The starting design was a 63-residue minibinder with three helices, all of which touched its target, the PGDYG protein.

Target sequence: MLELKDLDLREDAQAGRYVKDETVQVAFAAESGALMSLEGANRYERGDALISSATGERWVVSRERFDAKYLPAEAGLAHGVDGAYRNRPSVVLARRMDEAFRIARSAAGDVLQGEAGDWVMQYAPGDYGVTQAQRFARVYRPAE

Starting binder sequence: MTEEEQVEAGKQELRDIILVFMKDPTPANRAAVLAKRMELIERFPGHAEEVRAVVRHQARPFQ

Here is the predicted structure of the unmutated complex.
């Protein structure tokens, strides 16, 4: 188990630049409500994007954040109309780990864990995630 | 065993269950994450946000 401290993928020769390219199904909320996700009830307002992934996970994105992060993925689909969307290209730093690892963070209980073959993600300095090997292969591609 | 130690042990169990789900996202494995999260929040209501944060951070790649 590797303990990753003072992590900065900008300084890591084994890190690369990647973009997420996943098609999701989006319905824009007709009214306010709550969506039950893995982390609990996520409240949303009319117009917010209710997203479903290909693997069935669901989450909410505010309309403003959705407009910044997503593009229509169907011919003729107007932005804001229910349908298929894909991520705007946004570069993240990522590195595949050959051993099981933990990313230690400053907050209590703020530990991220991965297995051998999983990927360390750096969305911004200090902002990390873990993507498992199979999902990374499916939804990420090298940035050009 | 102190409450703090019990909470940390429970959070580690939750991380392990989340990792199983992330490798194999079946309905049963999803339900196991939700059930463990609910159990910990009911047992340790003063640590509820800490427990929710485990799920939020460990499962972020799904968002």
């Amino acid at each position: 188990m590797l303990e990753l401290k003072d992590l900065d993928l900008r300084e890591d020769a084994q890190a690369g630049r990647y973009v997420k390219d996943e098609t999701v199904q989006v319905a824009f909320a007709a009214e306010s409500g709550a969506l039950m996700s893995l982390e609990g009830a996520n409240r949303y307002e009319r117009g917010d994007a209710l997203i479903s992934s290909a693997t069935g996970e669901r989450w909410v994105v505010s309309r403003e954040r959705f407009d910044a992060k997503y593009l229509p993925a169907e011919a003729g689909l107007a932005h804001g109309v229910d349908g298929a969307y894909r991520n705007r290209p946004s570069v993240v730093l990522a590195r595949r780990m050959d051993e099981a690892f933990r990313i230690a963070r400053s907050a209590a209980g703020d530990v991220l864990q991965g297995e051998a073959g999983d990927w360390v993600m750096q969305y911004a300095p200090g902002d990390y995630g873990v993507t498992q090997a199979q999902r990374f292969a499916r939804v990420y591609r090298p940035a050009e | 065993m102190t409450e703090e130690e019990q909470v940390e042990a429970g959070k580690q169990e939750l991380r392990d269950i989340i990792l199983v789900f992330m490798k194999d996202p079946t309905p049963a494995n999803r339900a196991a994450v939700l059930a463990k999260r609910m159990e910990l929040i009911e047992r340790f209501p003063g640590h509820a946000e800490e427990v929710r944060a485990v799920v939020r951070h460990q499962a972020r790649p799904f968002q």

Helix 1 met target Q113, E115 and Q132, while helices 2 and 3 gathered around the target loop carrying L38 and E39. The end of helix 3 reached target Y123, D127, V130, T131 and R135. The structures and binding effects described here, however plausible, were computed and not measured. Each candidate was made from the best design so far, called the reference, and compared with it.

The first candidate combined D24E and H57L. Binder D24, in a loop, had no lasting target contact, while H57 in helix 3 hydrogen-bonded to target D110. The pair was predicted to bind worse. No reliable binding arrangement emerged, so neither replacement could be singled out.

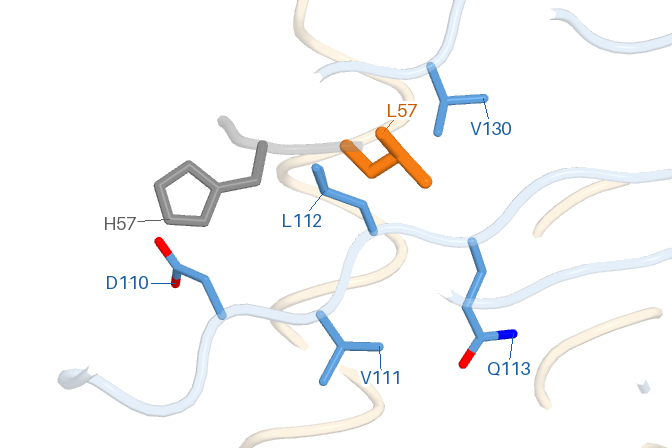
H57L near target D110, L112 and Q113, with the old side chain gray, the new one orange and target residues blue. In every panel, a dashed line is a polar contact in that particular model; only those that persist from model to model count as bonds in the text.

P61D replaced a proline near the end of helix 3 that rested against target V130 and T131 and made a backbone hydrogen bond to target R135. The modelled interaction became much stronger, and this candidate became the reference. D61 formed salt bridges and backbone hydrogen bonds with target K20 and R135, plus hydrogen bonds to target T131 and Y140. Binder R15 also gained a salt bridge to target D110. The carboxylate probably satisfied a cluster of positive charges and hydroxyl groups that the proline ring could not.

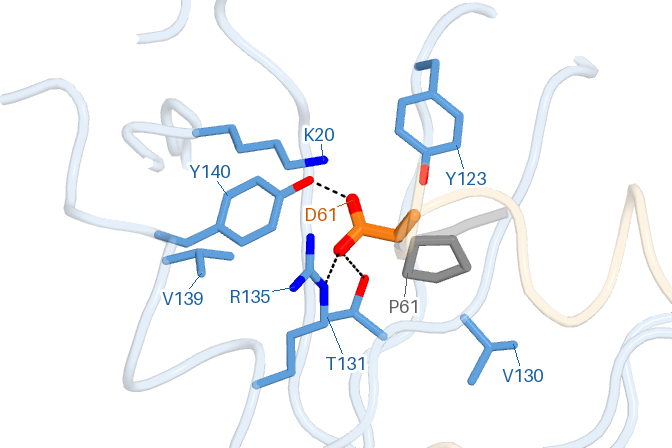
P61D among target K20, T131, R135 and Y140.

In helix 2, R37M replaced an arginine that lay against target E39 and hydrogen-bonded to its backbone. It came out ahead in the prediction and was carried forward. M37 still packed against E39, binder R52 now supplied a bond to that backbone, and binder L34 gained contact with target M36. A flexible nonpolar side chain may have let this target loop settle more comfortably.

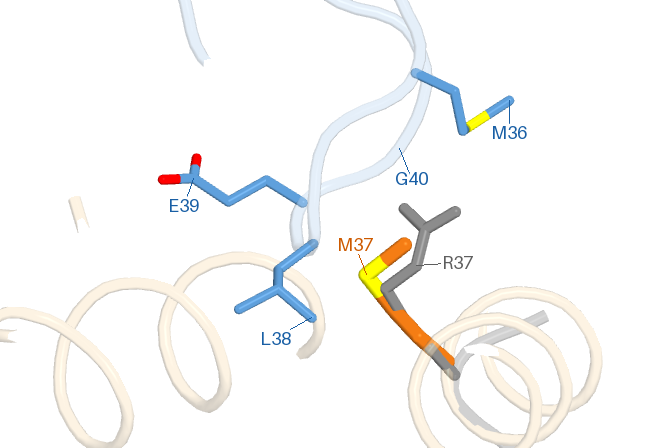
R37M beside target M36, L38 and E39.

R52D and H57E together put acids into helix 3, where R52 bonded to the backbone of target E39 and H57 now only grazed target R105, D110 and L112. This was a far poorer predicted binder, and it could not be placed on the target with confidence. Repulsion from target E39 and D110 was a plausible cause, though the two replacements were not separated.

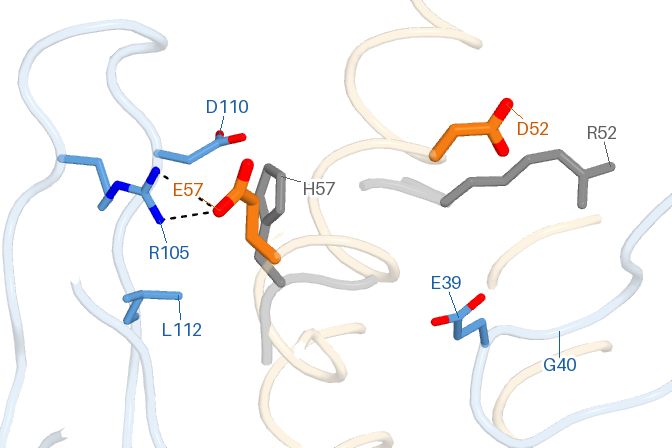
R52D and H57E with target E39, R105, D110 and L112.

K23E reversed the charge of a helix 1 lysine that formed a salt bridge with target E115 and leaned on target Q132. The change was computed to be strongly unfavorable. E23 kept only a faint contact with Q132, suggesting that the pairing of opposite charges had mattered.

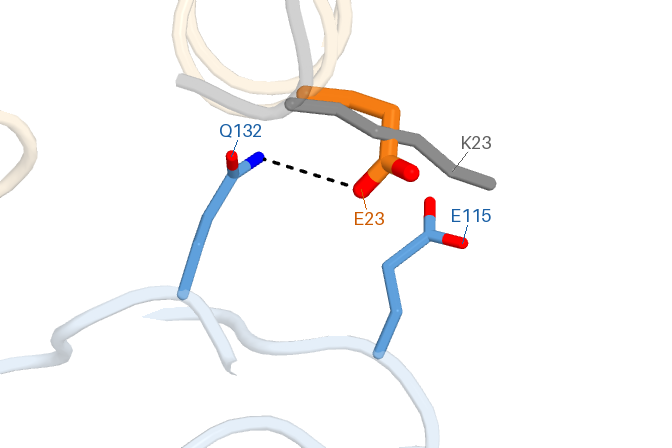
K23E near target E115 and Q132.

The next candidate joined K23N, at that same salt-bridging lysine, to Q63W, at the terminal glutamine that hydrogen-bonded to target E39 and touched target W59. It fell far behind in the prediction. N23 made a hydrogen bond to target E115, and W63 packed against target L38 and W59, with a backbone bond to target K69. The salt bridge at position 23 was gone, as was that between binder D61 and target K20, and these losses may have outweighed the added packing.

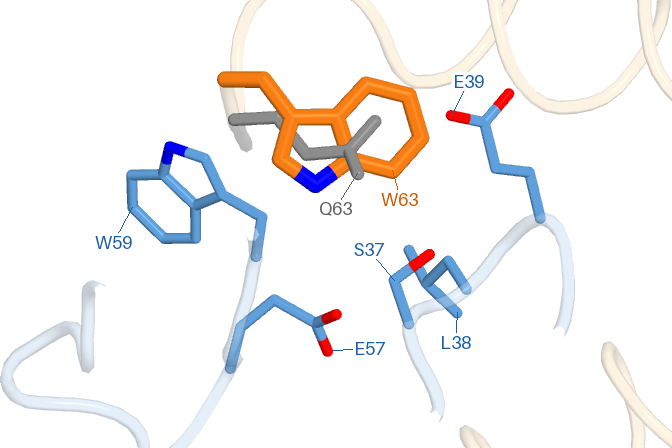
Q63W with target L38, E39 and W59.

F21Y was paired with D61N. Binder F21 in helix 1 lay against target L38 and E57, while D61 held the salt bridges to target K20 and R135. The modelled interaction weakened greatly. Y21 retained only L38, and N61 hydrogen-bonded to target Y123, T131 and the V130 backbone, keeping its backbone bond to R135. Neutral hydrogen bonds probably could not stand in for the charge pairs, although the tyrosine may also have contributed.

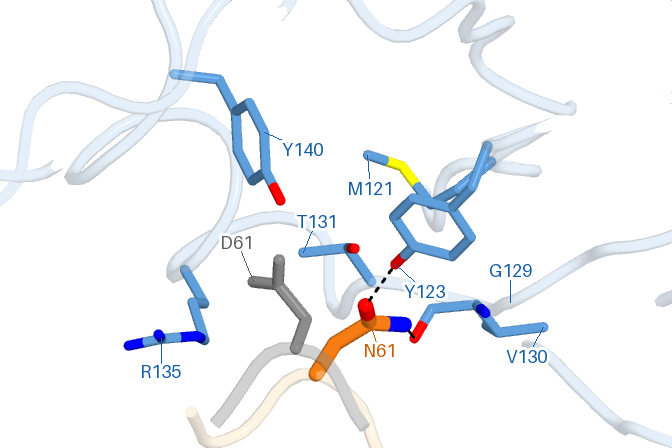
D61N among target Y123, V130, T131 and R135.

L19Q put a polar side chain in place of a helix 1 leucine resting on target Q113. The result was a poorer predicted binder. Both Q19 and binder D16 gained hydrogen bonds to Q113, while binder Q58 lost its packing there. Surface hydrogen bonds compete with water, so the new ones may have been worth less than the arrangement around leucine.

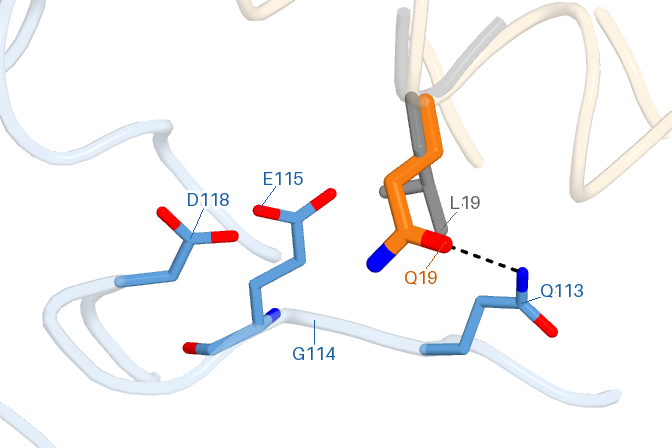
L19Q beside target Q113, G114 and E115.

H57N on its own replaced the histidine that brushed target R105, D110 and L112. Predicted binding was essentially unchanged, and the reference stayed. N57 made a hydrogen bond to target D110, which apparently brought little net benefit.

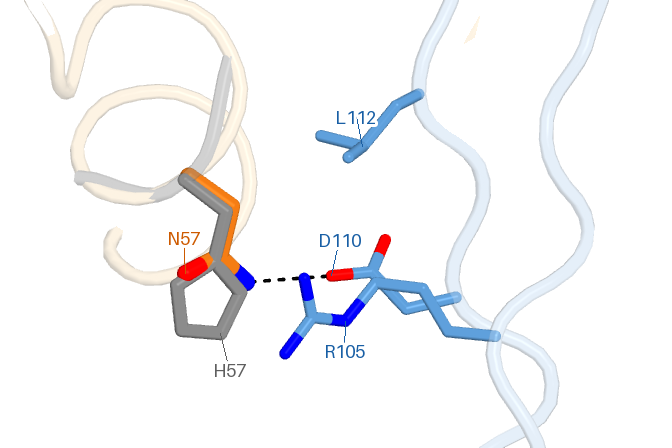
H57N near target R105, D110 and L112.

H57N was then combined with F62M, replacing both the lightly engaged histidine and a helix 3 phenylalanine that touched target E57 and R135. This candidate was predicted to bind better, and both replacements entered the reference. N57 only skimmed target R105 and L112, and M62 kept the R135 contact. Binder M22 gained packing on target V130, and binder D61 a hydrogen bond to target T131. Since H57N alone had been neutral, the gain likely came from F62M or from the combination, perhaps because flexible methionine let its neighbors seat better.

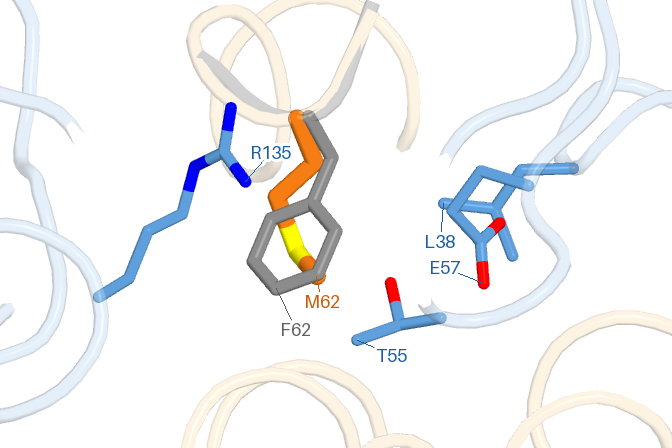
F62M with target L38, E57 and R135.

F21L and L34R altered two nonpolar residues: binder F21 touched target L38 and E57, and binder L34 in helix 2 touched target M36 and L38. The prediction came out about level, so neither was kept. L21 still met L38, while R34 lay along M36 and hydrogen-bonded to the backbone of target S37. Either both positions were tolerant, or a gain at one offset a loss at the other.

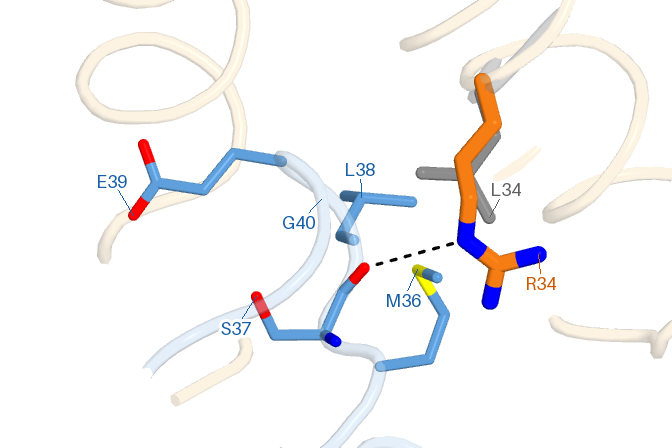
L34R beside target M36, S37 and L38.

D61M removed the carboxylate that engaged target K20, R135, T131 and Y140. Predicted binding was far worse. The binder adopted a different placement, with M61 against target T131 and Q132. This single replacement supported the idea that the aspartate's polar network anchored the complex.

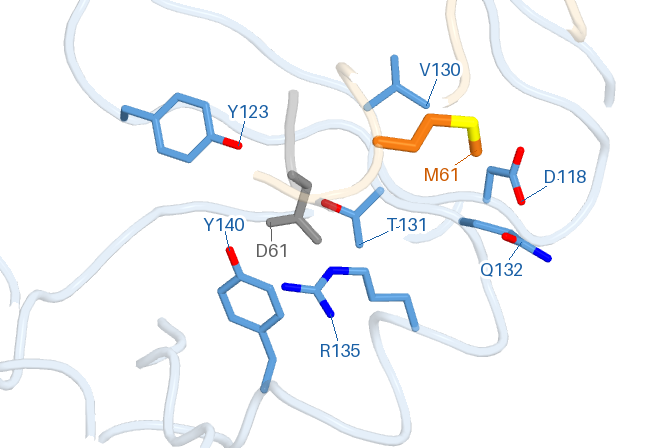
D61M among target T131, Q132, R135 and Y140.

K23R exchanged the lysine paired with target E115 for another basic residue. It made no appreciable difference to the modelled interaction, and lysine was retained. R23 preserved the salt bridge, suggesting that positive charge mattered more here than exact shape.

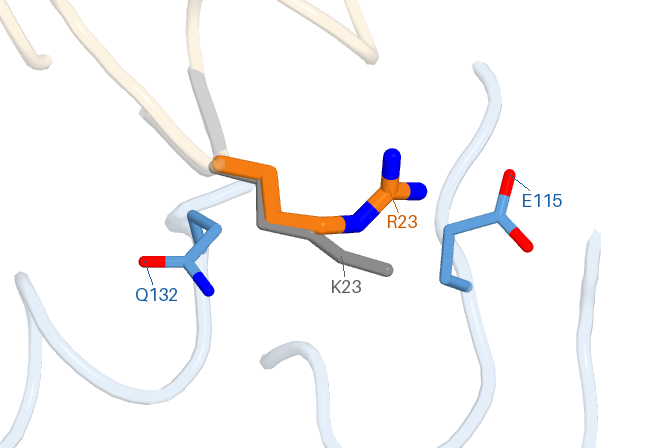
K23R near target E115 and Q132.

K23Q put a neutral amide in place of that same partner of target E115. It came out far behind in the prediction. The binder sat differently, with Q23 bonding to the backbone of target T55 and touching target G56. Together with the glutamate, asparagine and arginine results, this pointed to a need for positive charge at position 23.

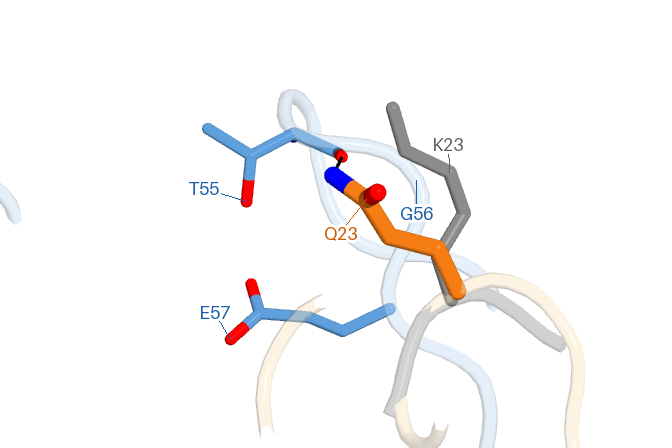
K23Q near target T55, G56 and E57, with the old binder laid onto the new placement.

D61G stripped away the side chain that bridged target K20 and R135 and contacted target T131 and Y140. The replacement was computed to be unfavorable. G61 kept only the backbone bond to R135, and binder M22, P25 and L34 each lost some packing. The penalty was smaller than with methionine, perhaps because glycine lost the charge without adding bulk to a polar site.

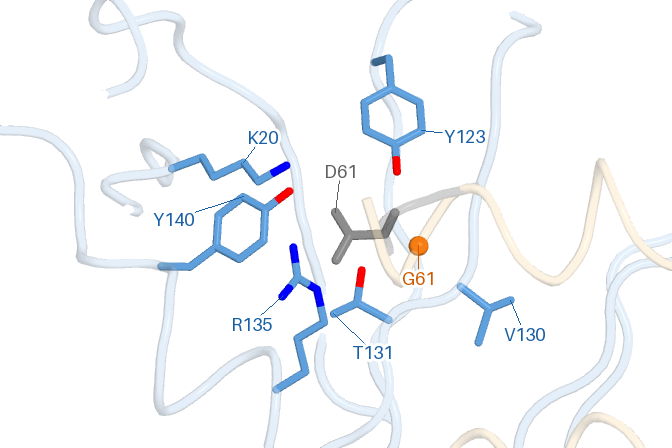
D61G among target K20, T131, R135 and Y140.

V55S and D61L changed a helix 3 valine resting on target L38, along with the aspartate paired with target K20 and R135. The candidate was a much poorer predicted binder, with no dependable placement on the target. Loss of the aspartate's network was a likely cause, though reduced nonpolar contact at position 55 could have added to it.

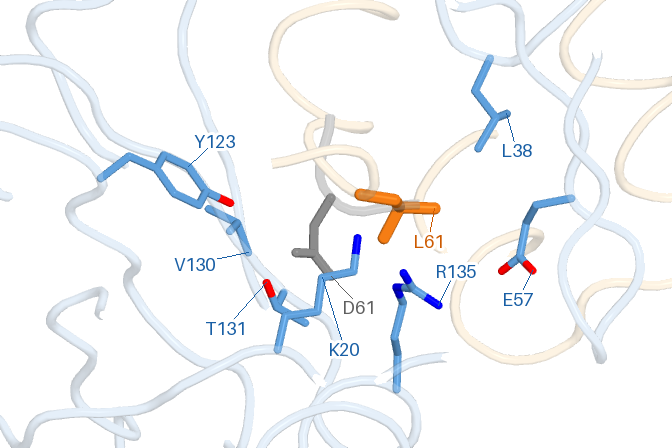
D61L with target K20, Y123, T131 and R135.

The best design overall carried R37M, H57N, P61D and F62M. It was predicted to bind far better than the starting design, and its interface was modelled with confidence.

Final binder sequence: MTEEEQVEAGKQELRDIILVFMKDPTPANRAAVLAKMMELIERFPGHAEEVRAVVRNQARDMQ

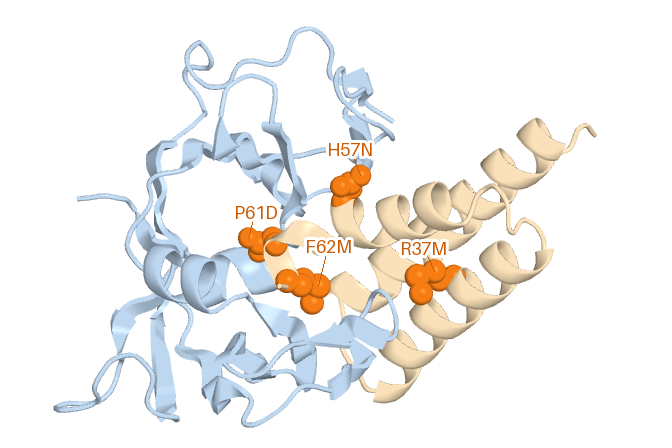
The whole final complex, with the target pale blue, the binder pale orange and side chains that differ from the start shown as orange spheres.

Above all, the predictions favored two well-placed charges on the binder: aspartate at position 61, facing target K20, R135, T131 and Y140, and lysine or arginine at position 23, facing target E115. Around them, nonpolar binder residues F21, V33, L34, M37 and V55 covered the target stretch from M36 to E39. Leucine was preferred to glutamine at position 19 against target Q113, and methionine suited position 62 beside target R135, at least with asparagine at 57. The predictions argued against removing either key charge, putting nonpolar bulk at 61, or placing acids at both 52 and 57, near target E39 and D110. Extra hydrogen bonds alone were no reliable sign of stronger predicted binding.